The target is dihydrofolate reductase from Aureimonas.

Target sequence: MSETDRPPRLVAVVAMARNRVIGARGAMPWTLPSDLRHFRELTLGRPMIMGRKTFEAIGKALDGRDTIVLSRRPEIERADVLTVADAETALKAARMMAASRGSNEIVIAGGGEIYHHFLGQIDRIELTRVEADPAGDTFFPDFENEGFERRSERTPPQNPRDSAPMRFETWERTGAPPR

Starting minibinder sequence: QIEEEARAFVKQLIKEFDSMKKSQISRAKKRVKRLLRSSSSVSPRTKRILKYFLRALDKLEESSSSEEEEEEQ

Folding the sequences together gives this model.
């Protein structure tokens, strides 16, 4: 049995403020070029699952990645996106795309409902801690009680175009996946 | 129209892929190949997805054949 026969790992990629805000009215309440570059590096060559609001905030599917939008509104008539109505279908599509590319990972890219739905299946969280306390209406789920341990942390070089300082953390699930 | 049929078939493949039997795999491959030959009527992204599925179906067919040969022996 080769490694390519195992299901790919699910990796959440997320930027979260000190107050756990990840979004406000369908947009991110910060401007962080350093995090956008980090996001690209973490997601390139991988299938990504995201919600409709997150996709609309990005505006276009990112090149070098396969974008799957989970939405019960099939009106997303874009040739650069595969829209599916349920999470099981999204995950199946992502697994097929990952196998076709030789990727062992599928990215969960938000928003809040998507993170909450997949949290129990996520194997790793690539977390950008944004050193700000913005107002917002969308929050990352409490993952600290789900068996994750921080494996690394680094501070990117300062960039004057970033609206706030940040740290990049990697958290990995250490226990058996929840049922 | 052909694009709508192709996208509907892609979604059907996604849902059924893990439970396909040999005859279903063969029929699915034939339909994917037919849709890919209609290139002017199917969007580039849908064609790319169909190509992914064609490769995935080939791989699934190979695994099925190997398992059947092992079971017979």
């Amino acid at each position: 049995m080769s490694e390519t026969d195992r299901p790919p790992r699910l990796v959440a990629v997320v930027a979260m403020a000190r107050n756990r805000v990840i979004g406000a009215r369908g947009a991110m309440p910060w401007t962080l070029p350093s995090d956008l570059r980090h996001f690209r590096e973490l997601t390139l060559g991988r299938p990504m699952i995201m919600g409709r609001k997150t996709f609309e905030a990005i505006g276009k599917a990112l090149d070098g990645r396969d974008t799957i939008v989970l939405s019960r509104r099939p009106e997303i008539e874009r040739a650069d996106v595969l829209t599916v109505a349920d999470a099981e279908t999204a995950l199946k599509a992502a697994r097929m795309m990952a196998a076709s590319r030789g990727s062992n990972e599928i990215v969960i890219a938000g928003g809040g409902e998507i993170y909450h739905h997949f949290l129990g299946q996520i194997d790793r969280i690539e977390l950008t801690r944004v050193e700000a306390d913005p107002a917002g209406d969308t929050f990352f789920p409490d993952f600290e009680n789900e068996g994750f341990e921080r494996r690394s942390e680094r501070t990117p070089p300062q960039n004057p175009r970033d609206s706030a300082p940040m740290r990049f953390e990697t958290w990995e699930r250490t226990g058996a996946p929840p049922r | 129209q052909i694009e709508e049929e192709a996208r509907a078939f892609v979604k059907q493949l996604i849902k059924e892929f893990d439970s396909m039997k040999k005859s279903q795999i063969s029929r699915a491959k034939k339909r994917v190949k037919r849709l890919l030959r209609s290139s002017s009527s199917v969007s580039p992204r849908t064609k790319r997805i169909l190509k992914y599925f064609l490769r995935a179906l080939d791989k699934l067919e190979e695994s099925s054949s190997s398992e059947e040969e092992e079971e017979e022996q």

All structures and binding effects here are computed, not measured.

## Step 1

How do I14S, R48Q and I49L change predicted affinity relative to the template (the best design so far)?

Prediction: It falls sharply. In the template, binder Ile14 rests against target Thr89, Lys92 and Ala93, Arg48 pairs with target Asp66, and Ile49 meets target Met97. The variant has no reliable placement. Losing nonpolar bulk and a salt bridge could both contribute.

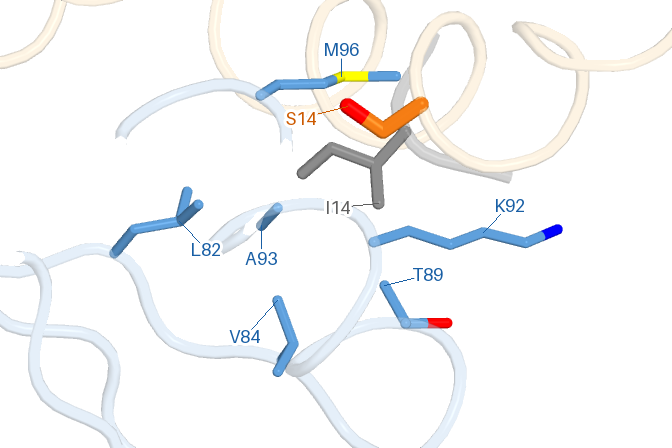
I14S overlaid on the template's pose near target Thr89, Lys92 and Ala93, with the old side chain gray, the new orange and target residues blue. Each close-up shows one of several predicted models, with close polar atoms joined by dashes; a bond that most other predictions lack is treated as absent in the text.

## Step 2

Is the Y52N variant predicted to bind more tightly than the template?

Prediction: No; binding is weaker. Binder Tyr52 hydrogen-bonds to target Asp66 and Arg101 and leans on Ser100. Asparagine is probably too short to reach them, and the modelled arrangement becomes uncertain.

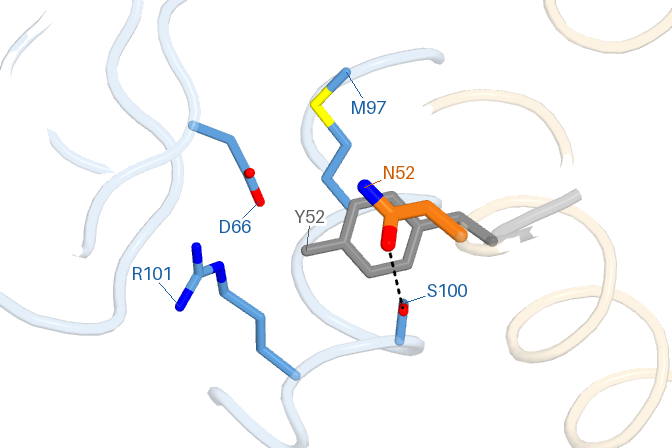
Y52N near target Asp66, Ser100 and Arg101.

## Step 3

In which direction do V10F and R55Q move predicted binding?

Prediction: Neither way. Phenylalanine turns the binder's glancing contact with target Leu82 into real packing, while glutamine gives up a faint touch on target Ser100. The effects may be small or may cancel. Neither edit is kept.

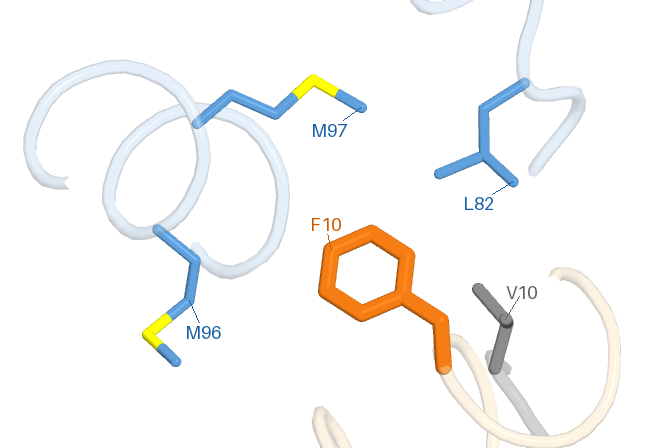
V10F beside target Leu82.

## Step 4

Could R45E with R55H give the target a stronger predicted partner?

Prediction: No, a weaker one. Binder Arg45 lies along target Ala79 and Asp80, hydrogen-bonding to the latter's backbone, whereas Arg55 only grazes target Ser100. The variant cannot be placed with confidence. Glutamate may be repelled by this acidic loop, though its effect is not isolated.

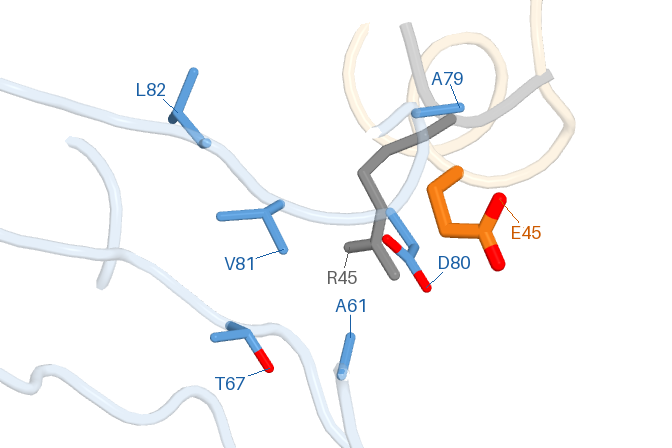
R45E by target Ala79 and Asp80.

## Step 5

What change in predicted affinity results from S43Y?

Prediction: It holds steady. Serine in this binder loop brushes target Ala79, and tyrosine merely brushes Glu77 instead. The ring finds little to pack against, and the template stays.

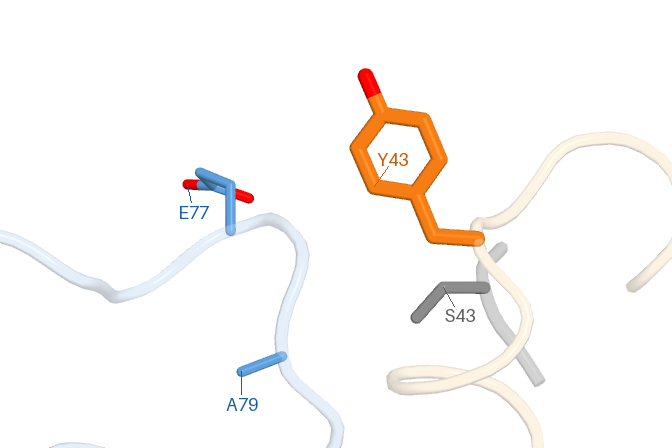
S43Y near target Glu77 and Ala79.

## Step 6

Do I14L and F17H tighten predicted binding?

Prediction: No; it weakens. From the binder's first helix, Ile14 and Phe17 cover a target helix at Thr89, Lys92, Ala93 and Met96. No dependable pose emerges after the edits. Leucine's different branching or histidine's polarity could spoil that fit.

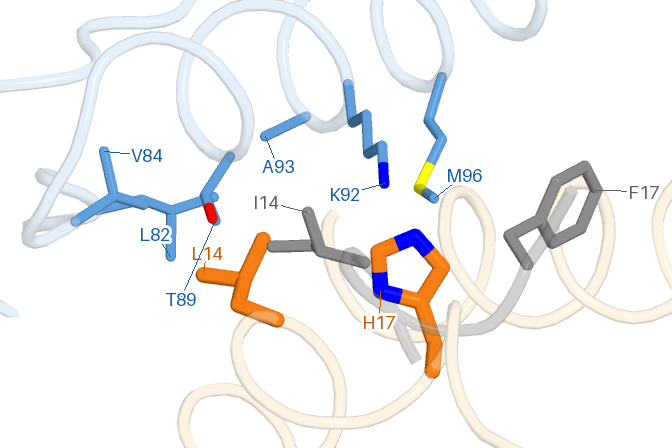
I14L and F17H facing target Lys92, Ala93 and Met96.

## Step 7

Which way does predicted binding go with R48W?

Prediction: Upward; it improves. Arg48, on the binder's third helix, pairs with target Asp66 but sits near the positive Arg101. Tryptophan instead spreads over target Ala79, Asp80, Val81 and Met97. The pose shifts: binder Arg45 gains a salt bridge to target Glu75, Tyr52 reaches target Met97, and Ala56 meets target Ser100. Broad packing and relief from repulsion apparently outweigh the lost ion pair. R48W joins the template.

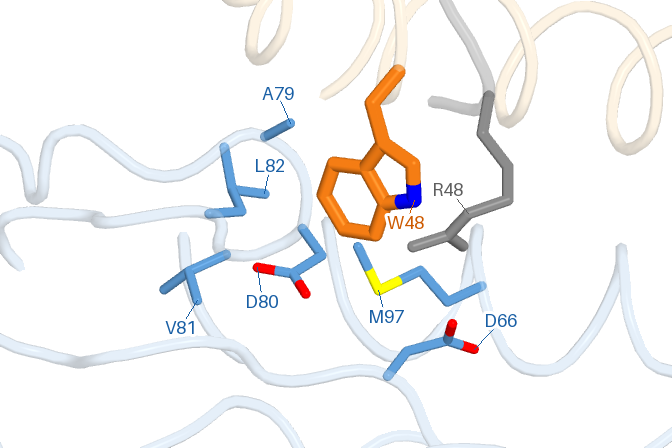
R48W among target Asp66, Ala79, Asp80, Val81 and Met97.

## Step 8

Would F17R with K59Y make a stronger predicted partner than the template?

Prediction: No, a much weaker one. Binder Phe17 sits on target Met96 and Ala99, and Lys59 on target Ser100. The variant's position is unresolved. A charge on that nonpolar patch is a plausible cause, but the tyrosine may share responsibility.

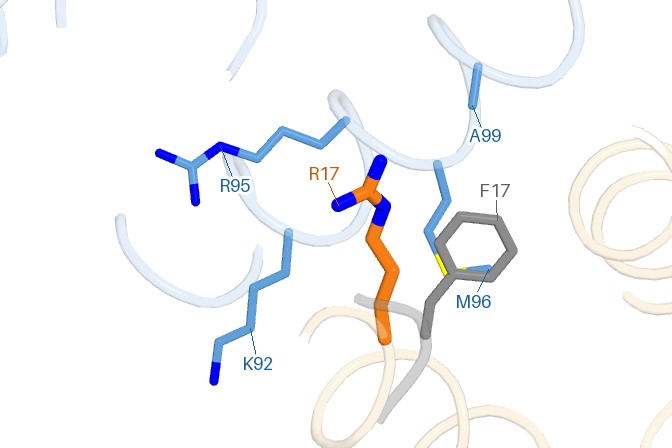
F17R near target Met96 and Ala99.

## Step 9

What happens to predicted affinity with D18S and A56K?

Prediction: It drops steeply. Binder Asp18 hardly contacts target Arg95, while Ala56 nestles against target Met96 and Ser100. No convincing complex results. Lysine may be too large for alanine's space, and serine also removes a negative charge near Arg95.

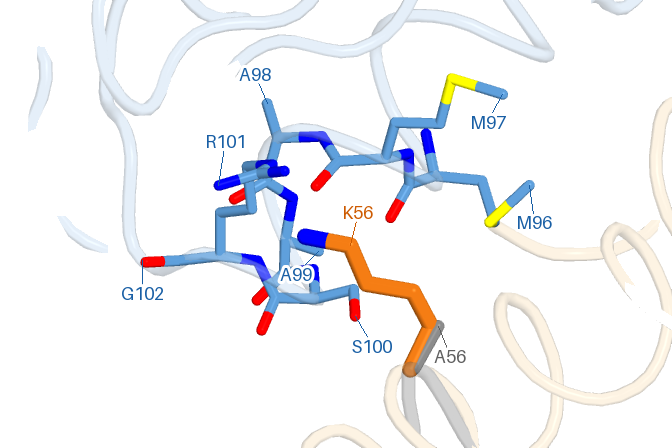
A56K overlaid on the template's pose at target Met96 and Ser100.

## Step 10

Is binding predicted to be tighter with F17V and W48M?

Prediction: No; it is far weaker. Both binder rings are replaced, Phe17 over target Met96 and Ala99, and Trp48 over the target's Ala79–Val81 loop and Met97. The modelled binder finds no definite seat. The replacements are still hydrophobic, suggesting that size and shape matter at one or both sites.

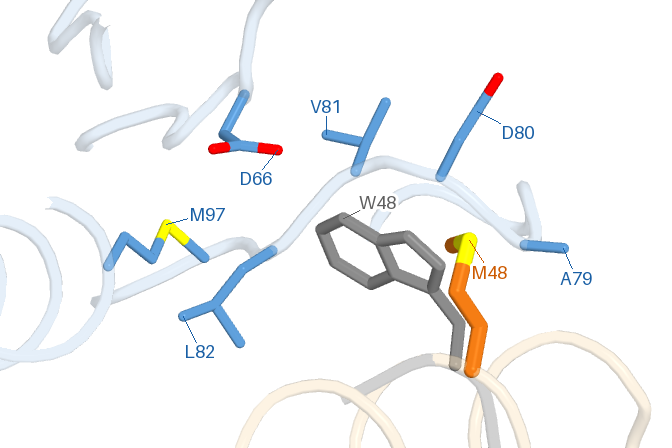
W48M overlaid on the template's pose by target Asp80, Val81 and Met97.

## Step 11

In which direction does F53Q shift predicted binding?

Prediction: Downward; it deteriorates. Binder Phe53 presses on target Met96. With glutamine, the binder adopts a different pose in which this residue only skims target Leu82, Thr83 and Val84. A polar amide seems a poor partner for the methionine.

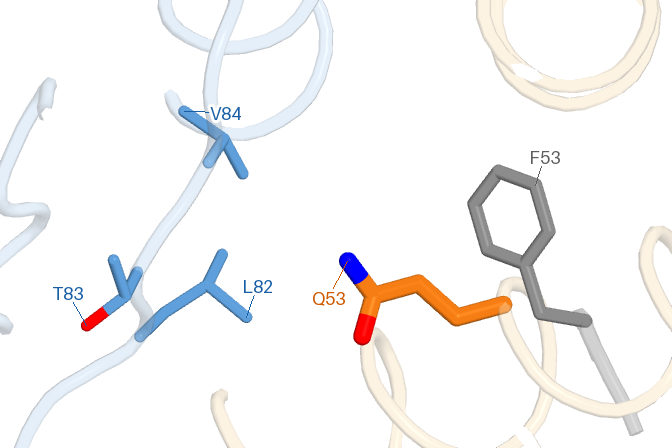
F53Q near target Leu82, Thr83 and Val84, with the old binder overlaid on the new pose.

## Step 12

Does the target gain a stronger predicted partner from R45F, W48F and R55L?

Prediction: No, a far weaker one, with no trustworthy pose. Phenylalanine cannot replace binder Arg45's salt bridge to target Glu75, and it offers less surface than Trp48 to the neighboring target loop. Either loss could matter more than Arg55's marginal contact with target Ser100.

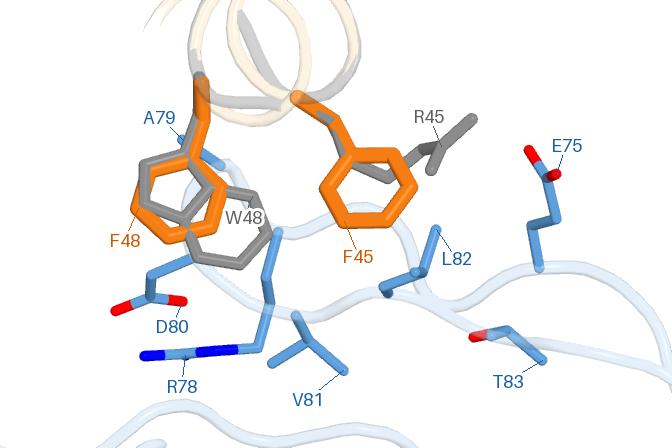
R45F and W48F overlaid on the template's pose near target Glu75, Ala79 and Val81.

## Step 13

How does predicted affinity respond to K15G and Y52K?

Prediction: It rises greatly. Binder position 15 grazes target Lys92 both before and after. Lys52 trades tyrosine's hydrogen bonds to target Asp66 and Arg101 for a salt bridge to Asp66, still packs against Met96, and forms a backbone hydrogen bond with Ser100. Binder Arg55 and Ala56 gain packing, while Arg45 and Trp48 lose some.

The new ion pair plausibly helps despite nearby target Arg101, though removing a positive charge near target Lys92 might too. Both edits enter the template.

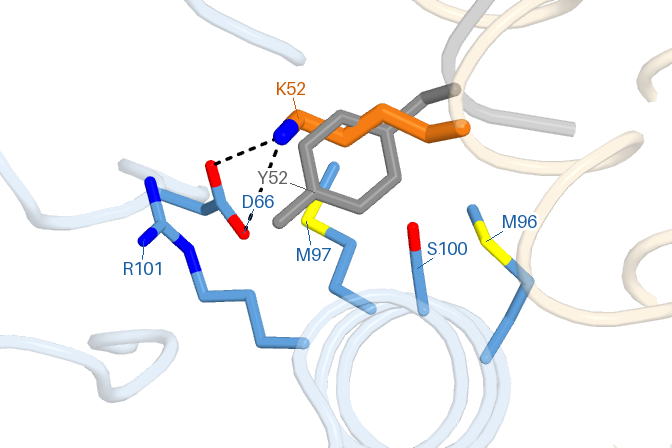
Y52K with target Asp66, Met96, Ser100 and Arg101.

## Step 14

Is the K59R variant expected to bind more tightly?

Prediction: No, binding is essentially unchanged. Binder Lys59 lightly touches target Ala99 and Ser100. Arginine hydrogen-bonds to the Ala99 backbone and rests on Ser100, perhaps too exposed to add much. The template keeps lysine.

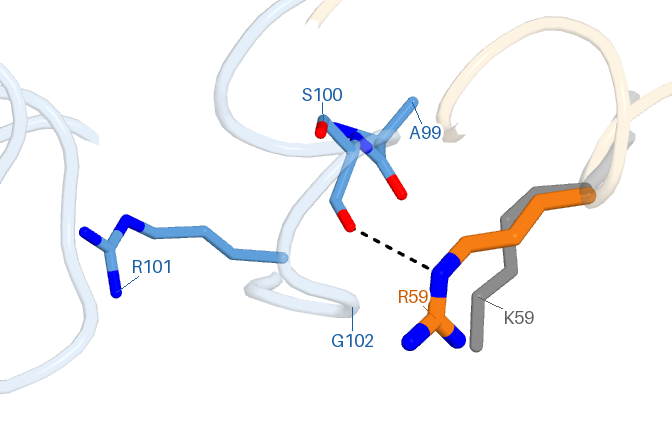
K59R beside target Ala99 and Ser100.

## Step 15

Do G15M and E67M move predicted binding up or down?

Prediction: Neither. Binder Met15 lies against target Lys92, which glycine scarcely reaches, and binder position 67 has no lasting target contact either way. The extra packing brings no evident benefit, so both edits are dropped.

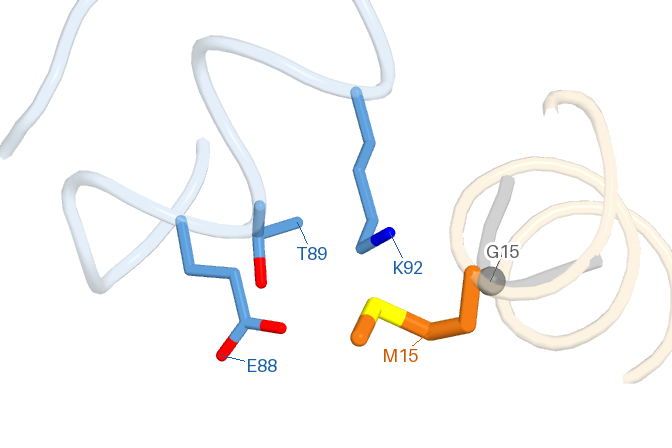
G15M next to target Lys92.

## Step 16

Would R45K, I49L and F53L give the target a stronger predicted partner?

Prediction: Yes, a stronger one. Binder Lys45 keeps arginine's salt bridge to target Glu75 and its hydrogen bonds to the Ile76 and Arg78 backbone, adding another to the Val81 backbone. Leu49 settles against target Leu82, which isoleucine only grazes. Leu53 retains the contact with target Met96, which binder Ile14 now also reaches.

The fit appears closer, but no single edit can take the credit. I49L also features in step 1's large loss, so its value may depend on its neighbors. All three are carried forward.

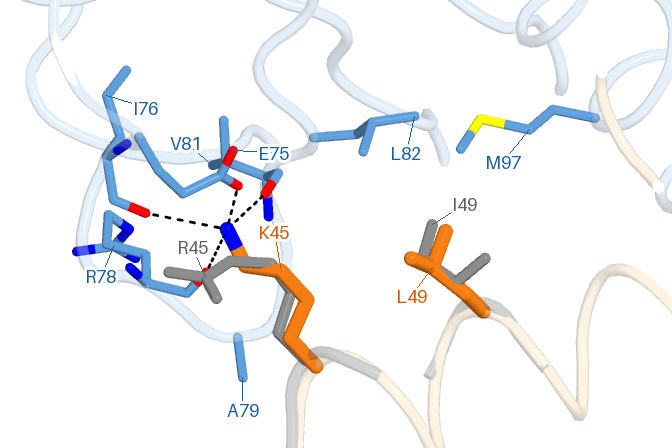
R45K and I49L with target Glu75, Ile76, Arg78, Val81 and Leu82.

## Step 17

What do R7E, K59R and S63I do to predicted affinity?

Prediction: It stays about level. Binder position 7 remains without a steady target contact. Residue 59 moves from skimming target Ala99 and Ser100 to lying on Gly102, and Ile63 picks up target Thr4. These contacts seem peripheral, and none of the edits is retained.

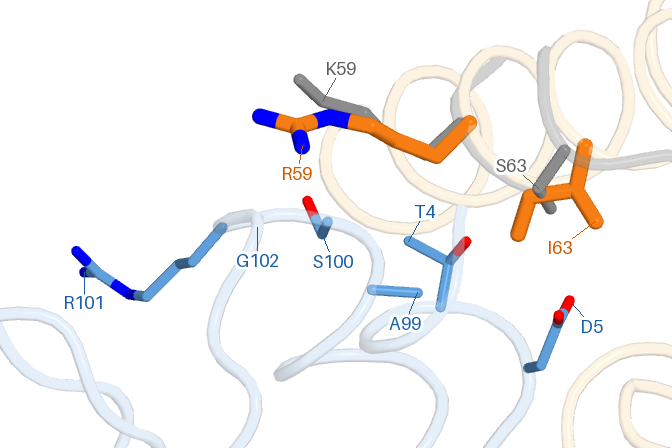
K59R and S63I near target Thr4, Ser100 and Gly102.

## What does this target want from a binder?

The best design comes from step 16 and carries K15G, R45K, R48W, I49L, Y52K and F53L. It is predicted to bind far better than the start, with a confidently modelled interface.

Final sequence: QIEEEARAFVKQLIGEFDSMKKSQISRAKKRVKRLLRSSSSVSPKTKWLLKKLLRALDKLEESSSSEEEEEEQ

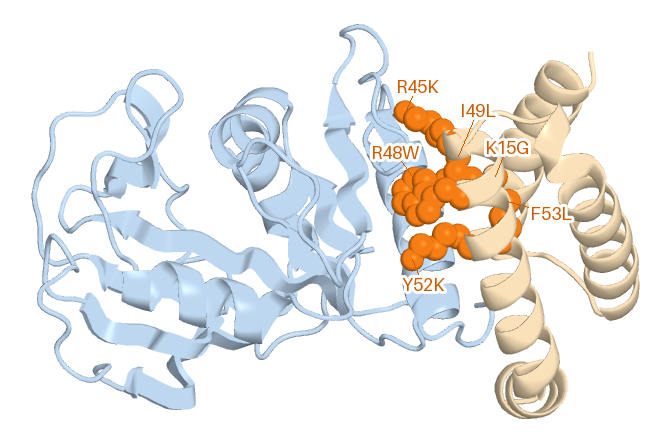
The final complex, with the target pale blue, the binder pale orange and side chains differing from the start as orange spheres.

The predictions favor nonpolar cover for the target helix around Met96, supplied by binder Ile14, Phe17, Leu53 and a small Ala56. Beside this, a broad tryptophan at binder position 48 spans target Asp80, Val81 and Met97, while Leu49 meets target Leu82.

They also favor long, positive side chains facing the target's acids. Binder Lys45 engages target Glu75 and the adjoining loop backbone, and Lys52 pairs with target Asp66.

Avoid a short residue at binder position 52 and a polar one at 53. Combined edits also argue, less directly, against removing the positive charge at 45, shrinking Trp48, replacing Ile14 or Phe17, and enlarging Ala56. Extra contacts from positions 10, 15, 43, 59 and 63 bring no clear predicted gain in the variants tried.